# A helical minibinder against a loop and helix surface of uS5 acetyltransferase

The surface covered by this binder is a loop of charged and hydrophobic residues, together with parts of the helices on either side. It belongs to [ribosomal protein uS5]-alanine N-acetyltransferase from Gammaproteobacteria. All structures and outcomes described here are computed predictions, and no binding has been measured.

Target sequence: MNRHSLFKTNLKLPRLCTDRLVCRLLEPHEAKLMCSFRRENKNHLEKWEPLRKPSFFTESFWQAQLRAQLRDFREGVSANFSILDKDEVFIVGVCNYTNIVRGTFQSCQLGYAIAKQFEGQGLMEEALRTTNEFVFSQLGLHRIMAAYLPHNQRSGSLLDKLGFKREGFAEKYLKINGIWEDHVLTSKIRDL

Starting minibinder, 64 residues: GLSPKEMMIRLQALAIKDPKAFHKYLKKLMREYGLDVNDGGDSDEAIQSNYAKLHDHMEELEKQ

Folding the sequences together gives this model.
């Protein structure tokens, strides 16, 4: 059975467990979890993220967005994980695998964010080791690409620990908090 | 005392550090705030219901 037939049957969405965490896609009725995470961490994350419209911080936006993310997962376009505590009652962080391209490329882009209170505890590393393995082994991708702002030393160190290799530097790569920012470009290639 | 936000931060920290103790402490806090506790054992549904009730209550307190 190839990995794509598993998603076409759509028997279950992935639910990936670690020692301290559960990583999975949220359903639309869980929009309040995401909305709370976004509201509570707005000030701490905005310097690392695109500028957000006020609607981004509403439950109605997340009901629609989560529905779209489930559709995109079933279609093989993205895998948008929420990182939850073991009881699945609040969000610790997110890790989003987007722009999945098949054919001869077999690659995707990785973005992630963690709640301020959970920084420095190895939780994002724990989550990404598991979700990276899912992307490689279950989605069958060859490469995970991640870019970070040069002054974001925490992200650079995390990606290094996870086996990402620096491949380049992109001038004015993404518009972060209203400003076109340079990025260090990295990738992790599947180990077989 | 601790603010509603600080209480939730501590409760969330406990959920990561010691999940087995988390539900017990959650019920304790709910009783201290006079909230109805779903005492249906350690089922996922009971824990999730209780947490949602406390979280909603704390959000209301923050608005005041």
């Amino acid at each position: 059975m190839n990995r794509h037939s598993l998603f076409k049957t759509n028997l279950k969405l992935p639910r990936l467990c670690t020692d301290r965490l559960v990583c999975r896609l949220l359903e639309p009725h869980e929009a309040k979890l995401m909305c709370s995470f976004r509201r509570e961490n707005k000030n701490h994350l905005e310097k690392w993220e695109p500028l957000r419209k006020p609607s981004f911080f509403t439950e109605s936006f997340w009901q629609a967005q989560l529905r779209a993310q489930l559709r995109d997962f079933r279609e093989g376009v993205s895998a948008n994980f929420s990182i939850l505590d073991k009881d699945e009652v609040f969000i610790v962080g997110v890790c989003n695998y987007t722009n999945i391209v098949r054919g001869t490329f077999q690659s995707c882009q990785l973005g992630y964010a963690i709640a301020k209170q959970f920084e420095g505890q190895g939780l994002m590393e724990e989550a990404l080791r598991t979700t990276n393995e899912f992307v490689f082994s279950q989605l069958g991708l060859h490469r995970i690409m991640a870019a970070y702002l040069p002054h974001n030393q925490r992200s650079g160190s995390l990606l290094d620990k996870l086996g990402f290799k620096r491949e380049g530097f992109a001038e004015k790569y993404l518009k972060i908090n209203g400003i076109w920012e340079d990025h260090v470009l990295t990738s992790k290639i599947r180990d077989l | 005392g601790l603010s509603p936000k600080e209480m939730m931060i501590r409760l969330q920290a406990l959920a990561i550090k010691d999940p087995k103790a988390f539900h017990k402490y959650l019920k304790k806090l709910m009783r201290e705030y006079g909230l109805d506790v779903n005492d249906g054992g350690d089922s996922d549904e009971a824990i999730q219901s209780n947490y949602a009730k406390l979280h909603d209550h704390m959000e209301e307190l923050e608005k005041q």

Each candidate makes one or two substitutions in the template, meaning the best design so far, and is judged against it. Substitutions always refer to the binder.

## Helix 1 beside target Phe90 and Gln117

What does Q12V/I16F do to the starting design?

It makes a far poorer predicted binder. In the template, binder Gln12 rests against target Phe90 and hydrogen-bonds to Gln117, while binder Ile16 sits among target Asp85, Phe90, Phe118 and Leu123. The candidate cannot be placed reliably on the target, so its contacts are unknown. Valine has no side-chain group for the hydrogen bond, and phenylalanine may be too bulky for the site, but the pair does not separate these effects.

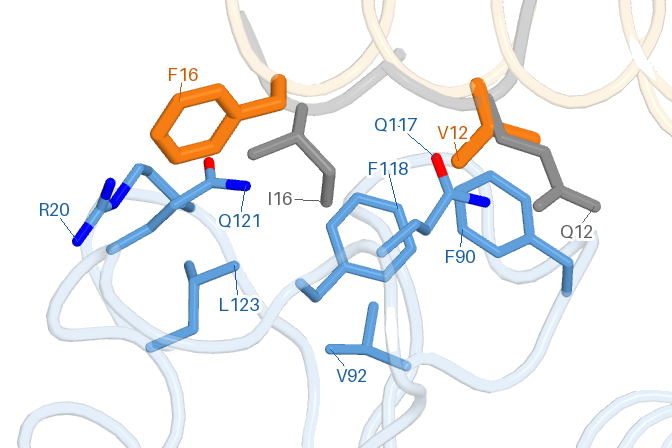
Q12V/I16F laid onto the template's pose, with old side chains in gray, new ones in orange and target residues, including Phe90, Gln117, Phe118 and Leu123, in blue. The close-ups each come from a single predicted structure, whose polar contacts are dashed; the discussion ignores those that don't recur across predictions.

How does Q12M/Q48R, which alters helices 1 and 3 together, compare?

Predicted affinity is much lower, and no dependable binding mode emerges. Methionine keeps roughly the reach of binder Gln12 but lacks the amide that bonds to target Gln117. On helix 3, binder Gln48 bonds to the backbone of target Asp87 and lies against Val89, and arginine puts a longer, charged group there. Either substitution could be responsible.

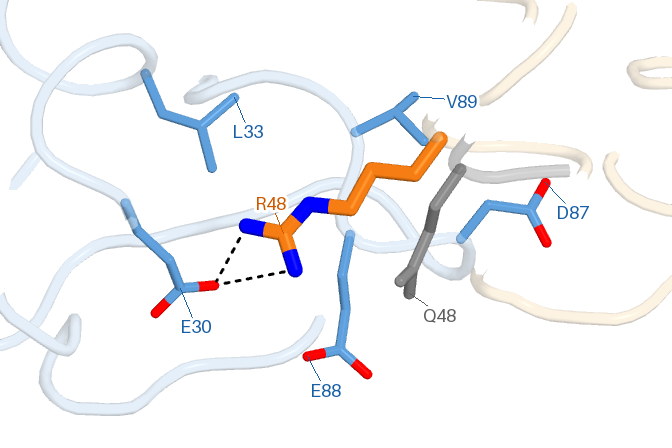
Q48R with target Glu30, Leu33, Asp87, Glu88 and Val89.

What happens with a small polar residue at the same helix 1 position, as in Q12S?

This substitution is predicted to be highly damaging on its own, leaving the binder's placement uncertain. Serine can form hydrogen bonds, but it is probably too short to cover target Phe90 and reach Gln117 as glutamine does. Polarity alone appears insufficient here.

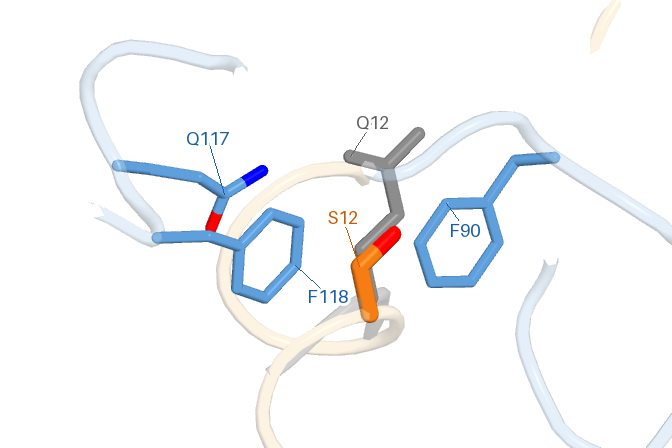
Q12S laid onto the template's pose beside target Phe90, Gln117 and Phe118.

How does the helix 1 pair I9V/Q12L fare?

By the model, it is far less likely to bind, and there is no trustworthy complex to inspect. Binder Ile9 only grazes target Gln117 in the template, so suspicion falls mainly on position 12, although the pair cannot prove it. Leucine offers hydrophobic bulk for target Phe90 but no hydrogen bond for Gln117. Every candidate lacking Gln12 fares badly, which suggests that its length and its amide are needed together.

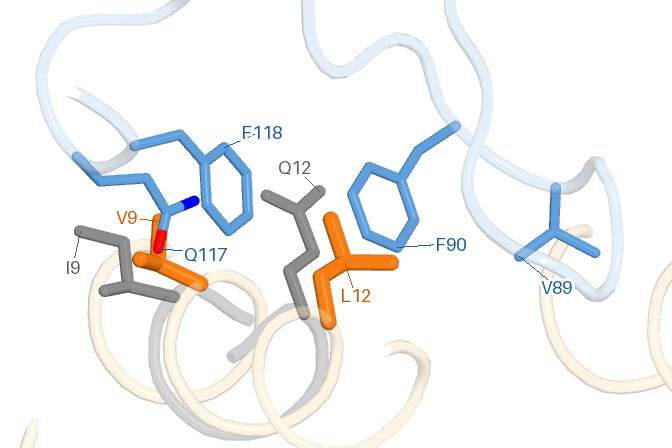
I9V/Q12L laid onto the template's pose near target Val89, Phe90, Gln117 and Phe118.

## Helix 3 along target Lys32 and the loop

What follows from reversing a charge with D56R?

The reversal is expected to hurt severely. Binder Asp56 forms a salt bridge with target Lys32 in the template, whereas the candidate has no well-defined position on the target. Arginine would put a positive charge opposite the lysine, so a likely explanation is that attraction gives way to repulsion.

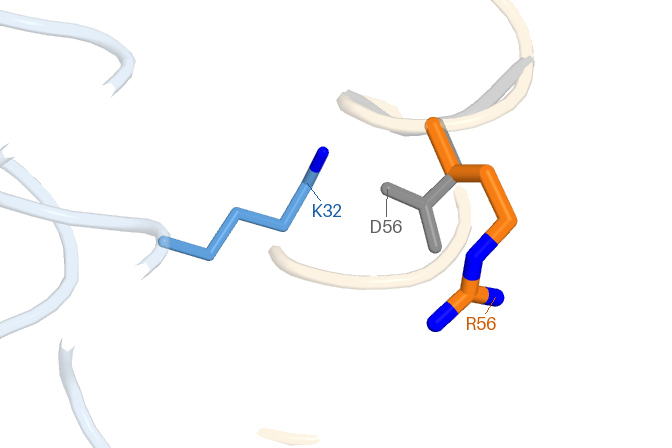
D56R laid onto the template's pose opposite target Lys32.

What is the effect of shortening an amide side chain by one carbon, with Q48N?

The result is a far better predicted binder, and it becomes the template. Binder Gln48 has a hydrogen bond to the backbone of target Asp87 and leans on Val89, while Asn48 only brushes target Glu88 and Val89. These reduced contacts do not explain the gain. Perhaps the shorter side chain lets helix 3 lie more comfortably against the loop. In any case, a hydrogen bond seen in a model is not always worth preserving.

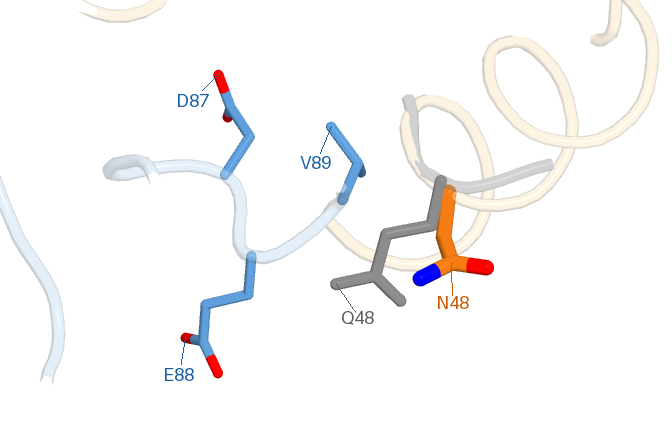
Q48N beside target Asp87, Glu88 and Val89.

With Asn48 in place, what does Y51M do?

It sharply lowers predicted affinity. Binder Tyr51, about one turn along helix 3 from Asn48, lies against target Val89 and Phe90, the hydrophobic part of the loop. With methionine, the model finds no convincing arrangement. Methionine is hydrophobic too, but its narrow, flexible chain probably cannot replace the broad, rigid face of an aromatic ring.

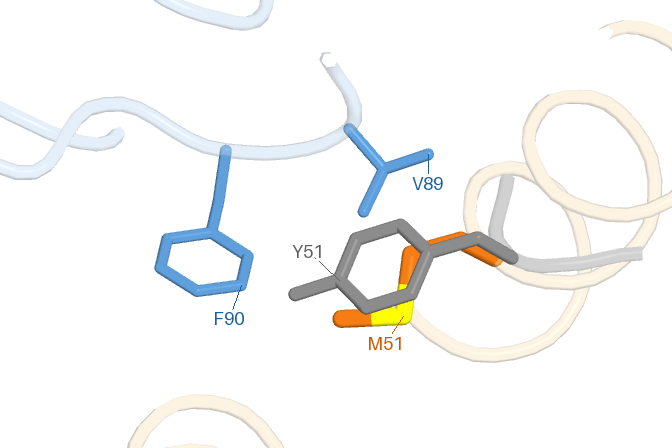
Y51M with target Val89 and Phe90.

## Around the target loop from Asp85 to Phe90

How does the design respond to F22R on helix 2?

It becomes much less likely to bind, by the model, and its contacts can no longer be read with confidence. In the template, binder Phe22 lies across target Asp87 and Val89. Arginine might seem a natural partner for the aspartate, but any attraction apparently fails to make up for losing a nonpolar ring against the valine.

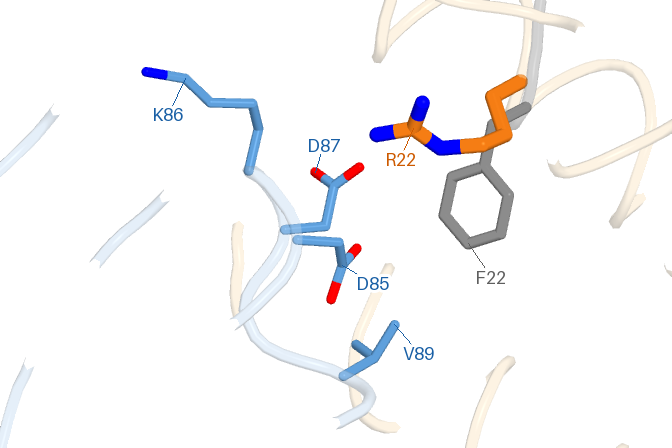
F22R laid onto the template's pose near target Asp85, Lys86, Asp87 and Val89.

What comes of enlarging a hydrophobic side chain on helix 1 with A15L?

The substitution is predicted to be very damaging. The methyl group of binder Ala15 already meets target Phe90, and the leucine candidate yields no reliable complex. Where alanine is long enough to make contact, the helix is usually close to its partner, so a larger residue may push the two apart.

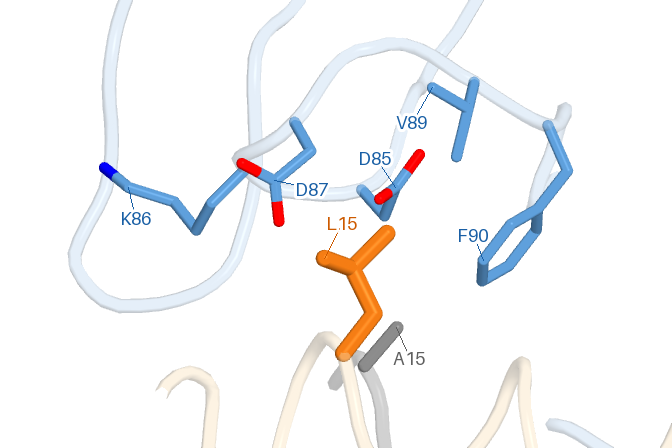
A15L laid onto the template's pose beside target loop residues including Asp85, Val89 and Phe90.

And what of A15F/H55N, which puts a ring at that position and also alters helix 3?

This is a much poorer predicted binder, with no settled placement. Binder His55 makes only glancing contact with target Lys32, Ser36 and Glu40 in the current template, though it hydrogen-bonds to Glu40 in the starting design. Crowding of target Phe90 by the new ring would agree with the leucine result, but a contribution from H55N cannot be excluded.

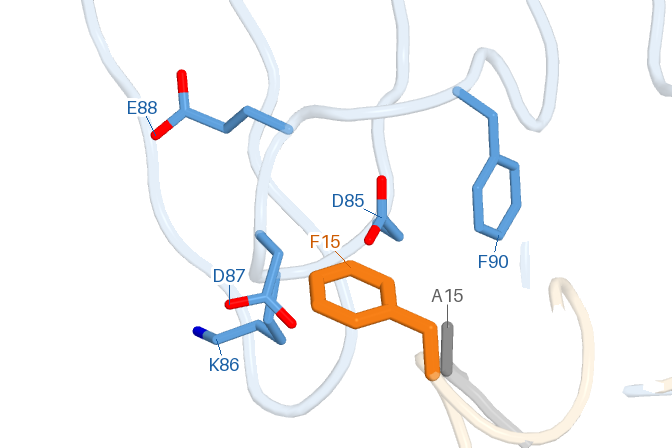
A15F laid onto the template's pose near target Asp85, Lys86, Asp87, Glu88 and Phe90.

What does adding a hydroxyl group through F22Y do?

Predicted affinity falls steeply. Whereas binder Phe22 sits firmly against target Asp87 and Val89, Tyr22 only skims them. The contact between binder Pro19 and target Lys86 also disappears. The hydroxyl may be hard to accommodate, easing this end of helix 2 away from the loop, so being aromatic does not seem to be enough at this position.

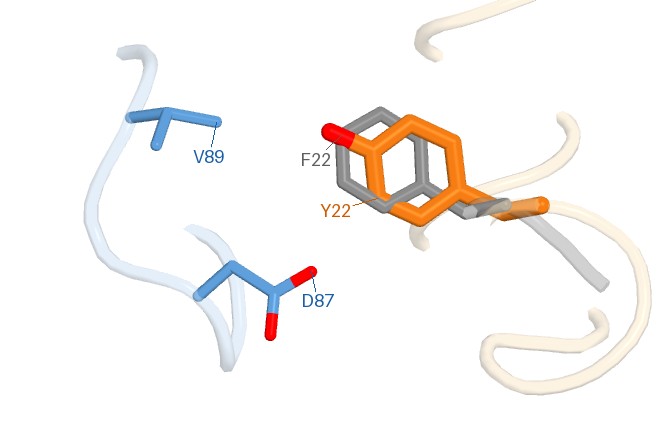
F22Y with target Asp87 and Val89.

Where does I16L/F22N stand relative to the template?

It is far less likely to bind, according to the model, which cannot position it with any certainty. Leucine keeps the volume of binder Ile16 but changes its branching next to target Phe90, Phe118 and Leu123. Asparagine removes the binder ring that covers target Asp87 and Val89. Given the other results at position 22, F22N could account for the loss, which leaves the effect of I16L unresolved.

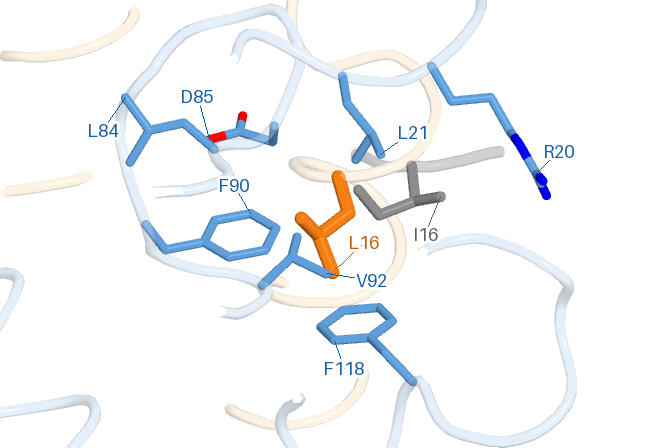
I16L laid onto the template's pose among target residues including Arg20, Asp85, Phe90 and Phe118.

What about the same exchange of isomers on helix 3, I47L?

It is predicted to be tolerated, with about the same outcome as the template, which keeps Ile47. Either side chain rests against target Asp87. This contact seems to accept an aliphatic residue of that size without much regard for where it branches.

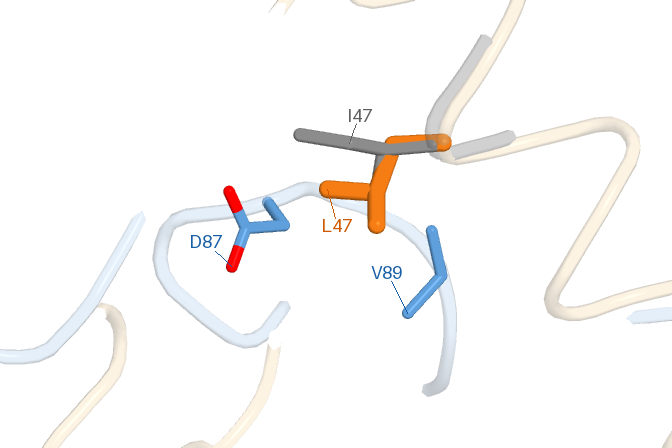
I47L beside target Asp87 and Val89.

## The interface core and its surroundings

What results from M7I/Y25E, on helices 1 and 2?

The pair is predicted to be strongly advantageous, and both substitutions join Asn48 in the template. Neither position makes a lasting contact with the target, before or after, so direct contacts do not explain the result. The substitutions might alter how the binder's own helices fit together, or the added negative charge might act at a distance. Neither can be credited individually.

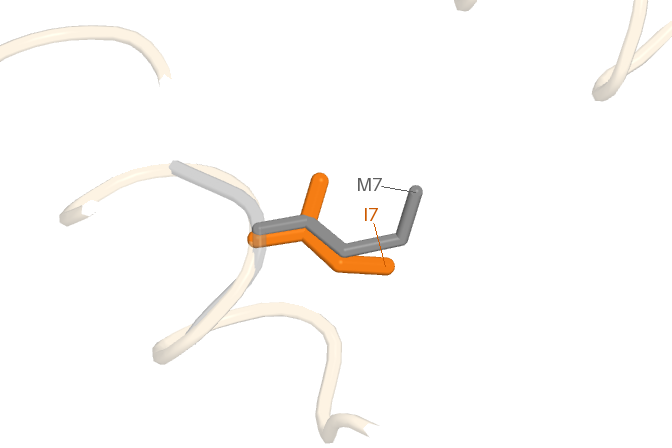
M7I, with no target residue close enough to be drawn.

How does this template respond to N48L/Y51M?

The response is a large drop in predicted affinity, without a credible bound arrangement. Leucine replaces binder Asn48, which lightly touches target Glu88 and Val89, and methionine again removes the ring that covers target Val89 and Phe90. Since Y51M alone is very damaging in the previous template's prediction, it may be sufficient here, and little can be concluded about leucine at position 48.

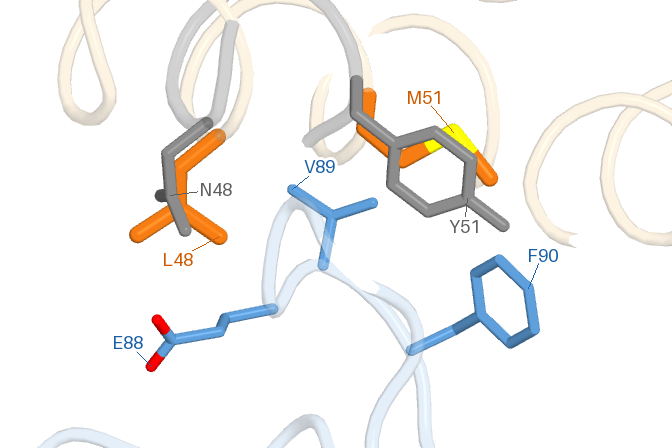
N48L/Y51M with target Glu88, Val89 and Phe90.

What does A15L do now that Ile7 and Glu25 are present?

Once more it is expected to hurt badly. Binder Ala15 still sits against target Phe90 in the template, and leucine again leaves the complex undetermined. The same result in two backgrounds strengthens the inference that there is little room at this position.

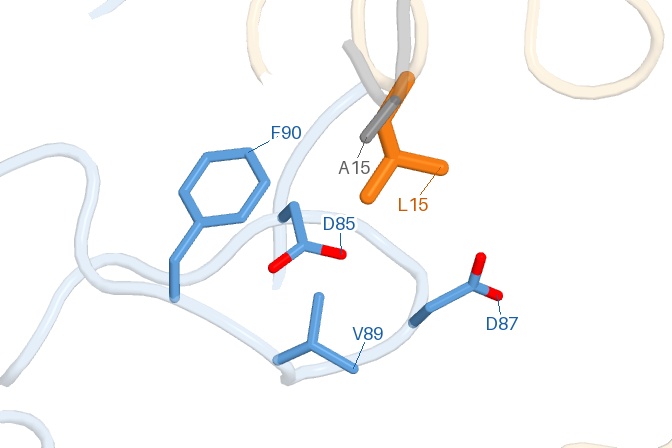
A15L near target Asp85, Asp87, Val89 and Phe90.

How does A13S, at another alanine of helix 1, turn out?

Predicted affinity is essentially unchanged, and the substitution is not carried forward. Binder Ala13 and its serine replacement both make only faint contact with target Gln117 and Phe118. The position appears to lie on the rim of the interface, where a small hydroxyl group fits without adding anything useful.

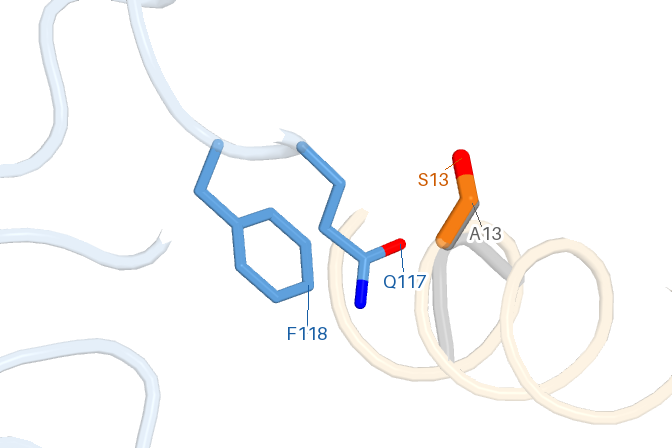
A13S beside target Gln117 and Phe118.

What happens when I9N places an amide one turn away on the same helix?

The candidate is about as likely to bind as the template, by the model, so Ile9 stays. In this template, binder Ile9 rests against target Gln117. Asn9 keeps that contact and adds a hydrogen bond to the same residue. The new bond may do no more than repay the cost of taking both amides away from water.

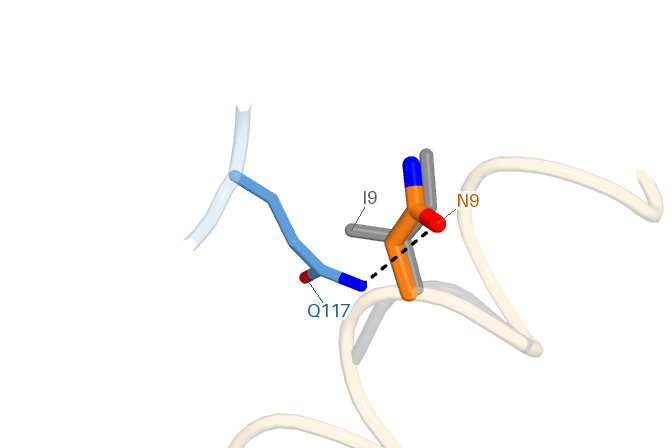
I9N with target Gln117.

## The interface as a whole

The best design in the series is M7I/Y25E/Q48N, a far better predicted binder than the starting design, with a confidently modelled interface.

Its sequence: GLSPKEIMIRLQALAIKDPKAFHKELKKLMREYGLDVNDGGDSDEAINSNYAKLHDHMEELEKQ

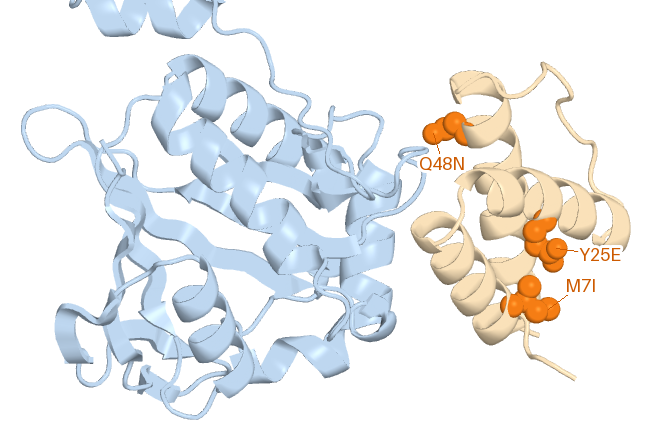
The whole final complex, with the target in pale blue, the binder in pale orange and the side chains of M7I/Y25E/Q48N as orange spheres.

The predictions favor a binder that fits closely around target Val89 and Phe90. On binder helix 1, that means glutamine at 12 to cover target Phe90 and bond to Gln117, and a residue as small as alanine at 15. Binder Ile16 occupies the site lined by target Arg20, Asp85, Phe90, Phe118 and Leu123, although it is never varied alone. The binder's aromatic rings complete the fit, with phenylalanine preferred at 22 and tyrosine at 51.

Around this core, the predictions favor aspartate at binder position 56, facing target Lys32, and asparagine over glutamine at 48. Isoleucine and leucine serve about equally at 47, while positions 9 and 13 accept asparagine and serine, respectively. Away from the target, Ile7 and Glu25 are favored as a pair. In the final model, binder Pro19 also meets target Lys86, and binder His23 and His55 hydrogen-bond to target Asp87 and Glu40, respectively, though no candidate isolates their value.

By these predictions, the changes to avoid in the binder are replacing Gln12, adding bulk at 15, introducing a polar or charged group at 22, exchanging the ring at 51 for a flexible chain, and placing a positive charge at 56.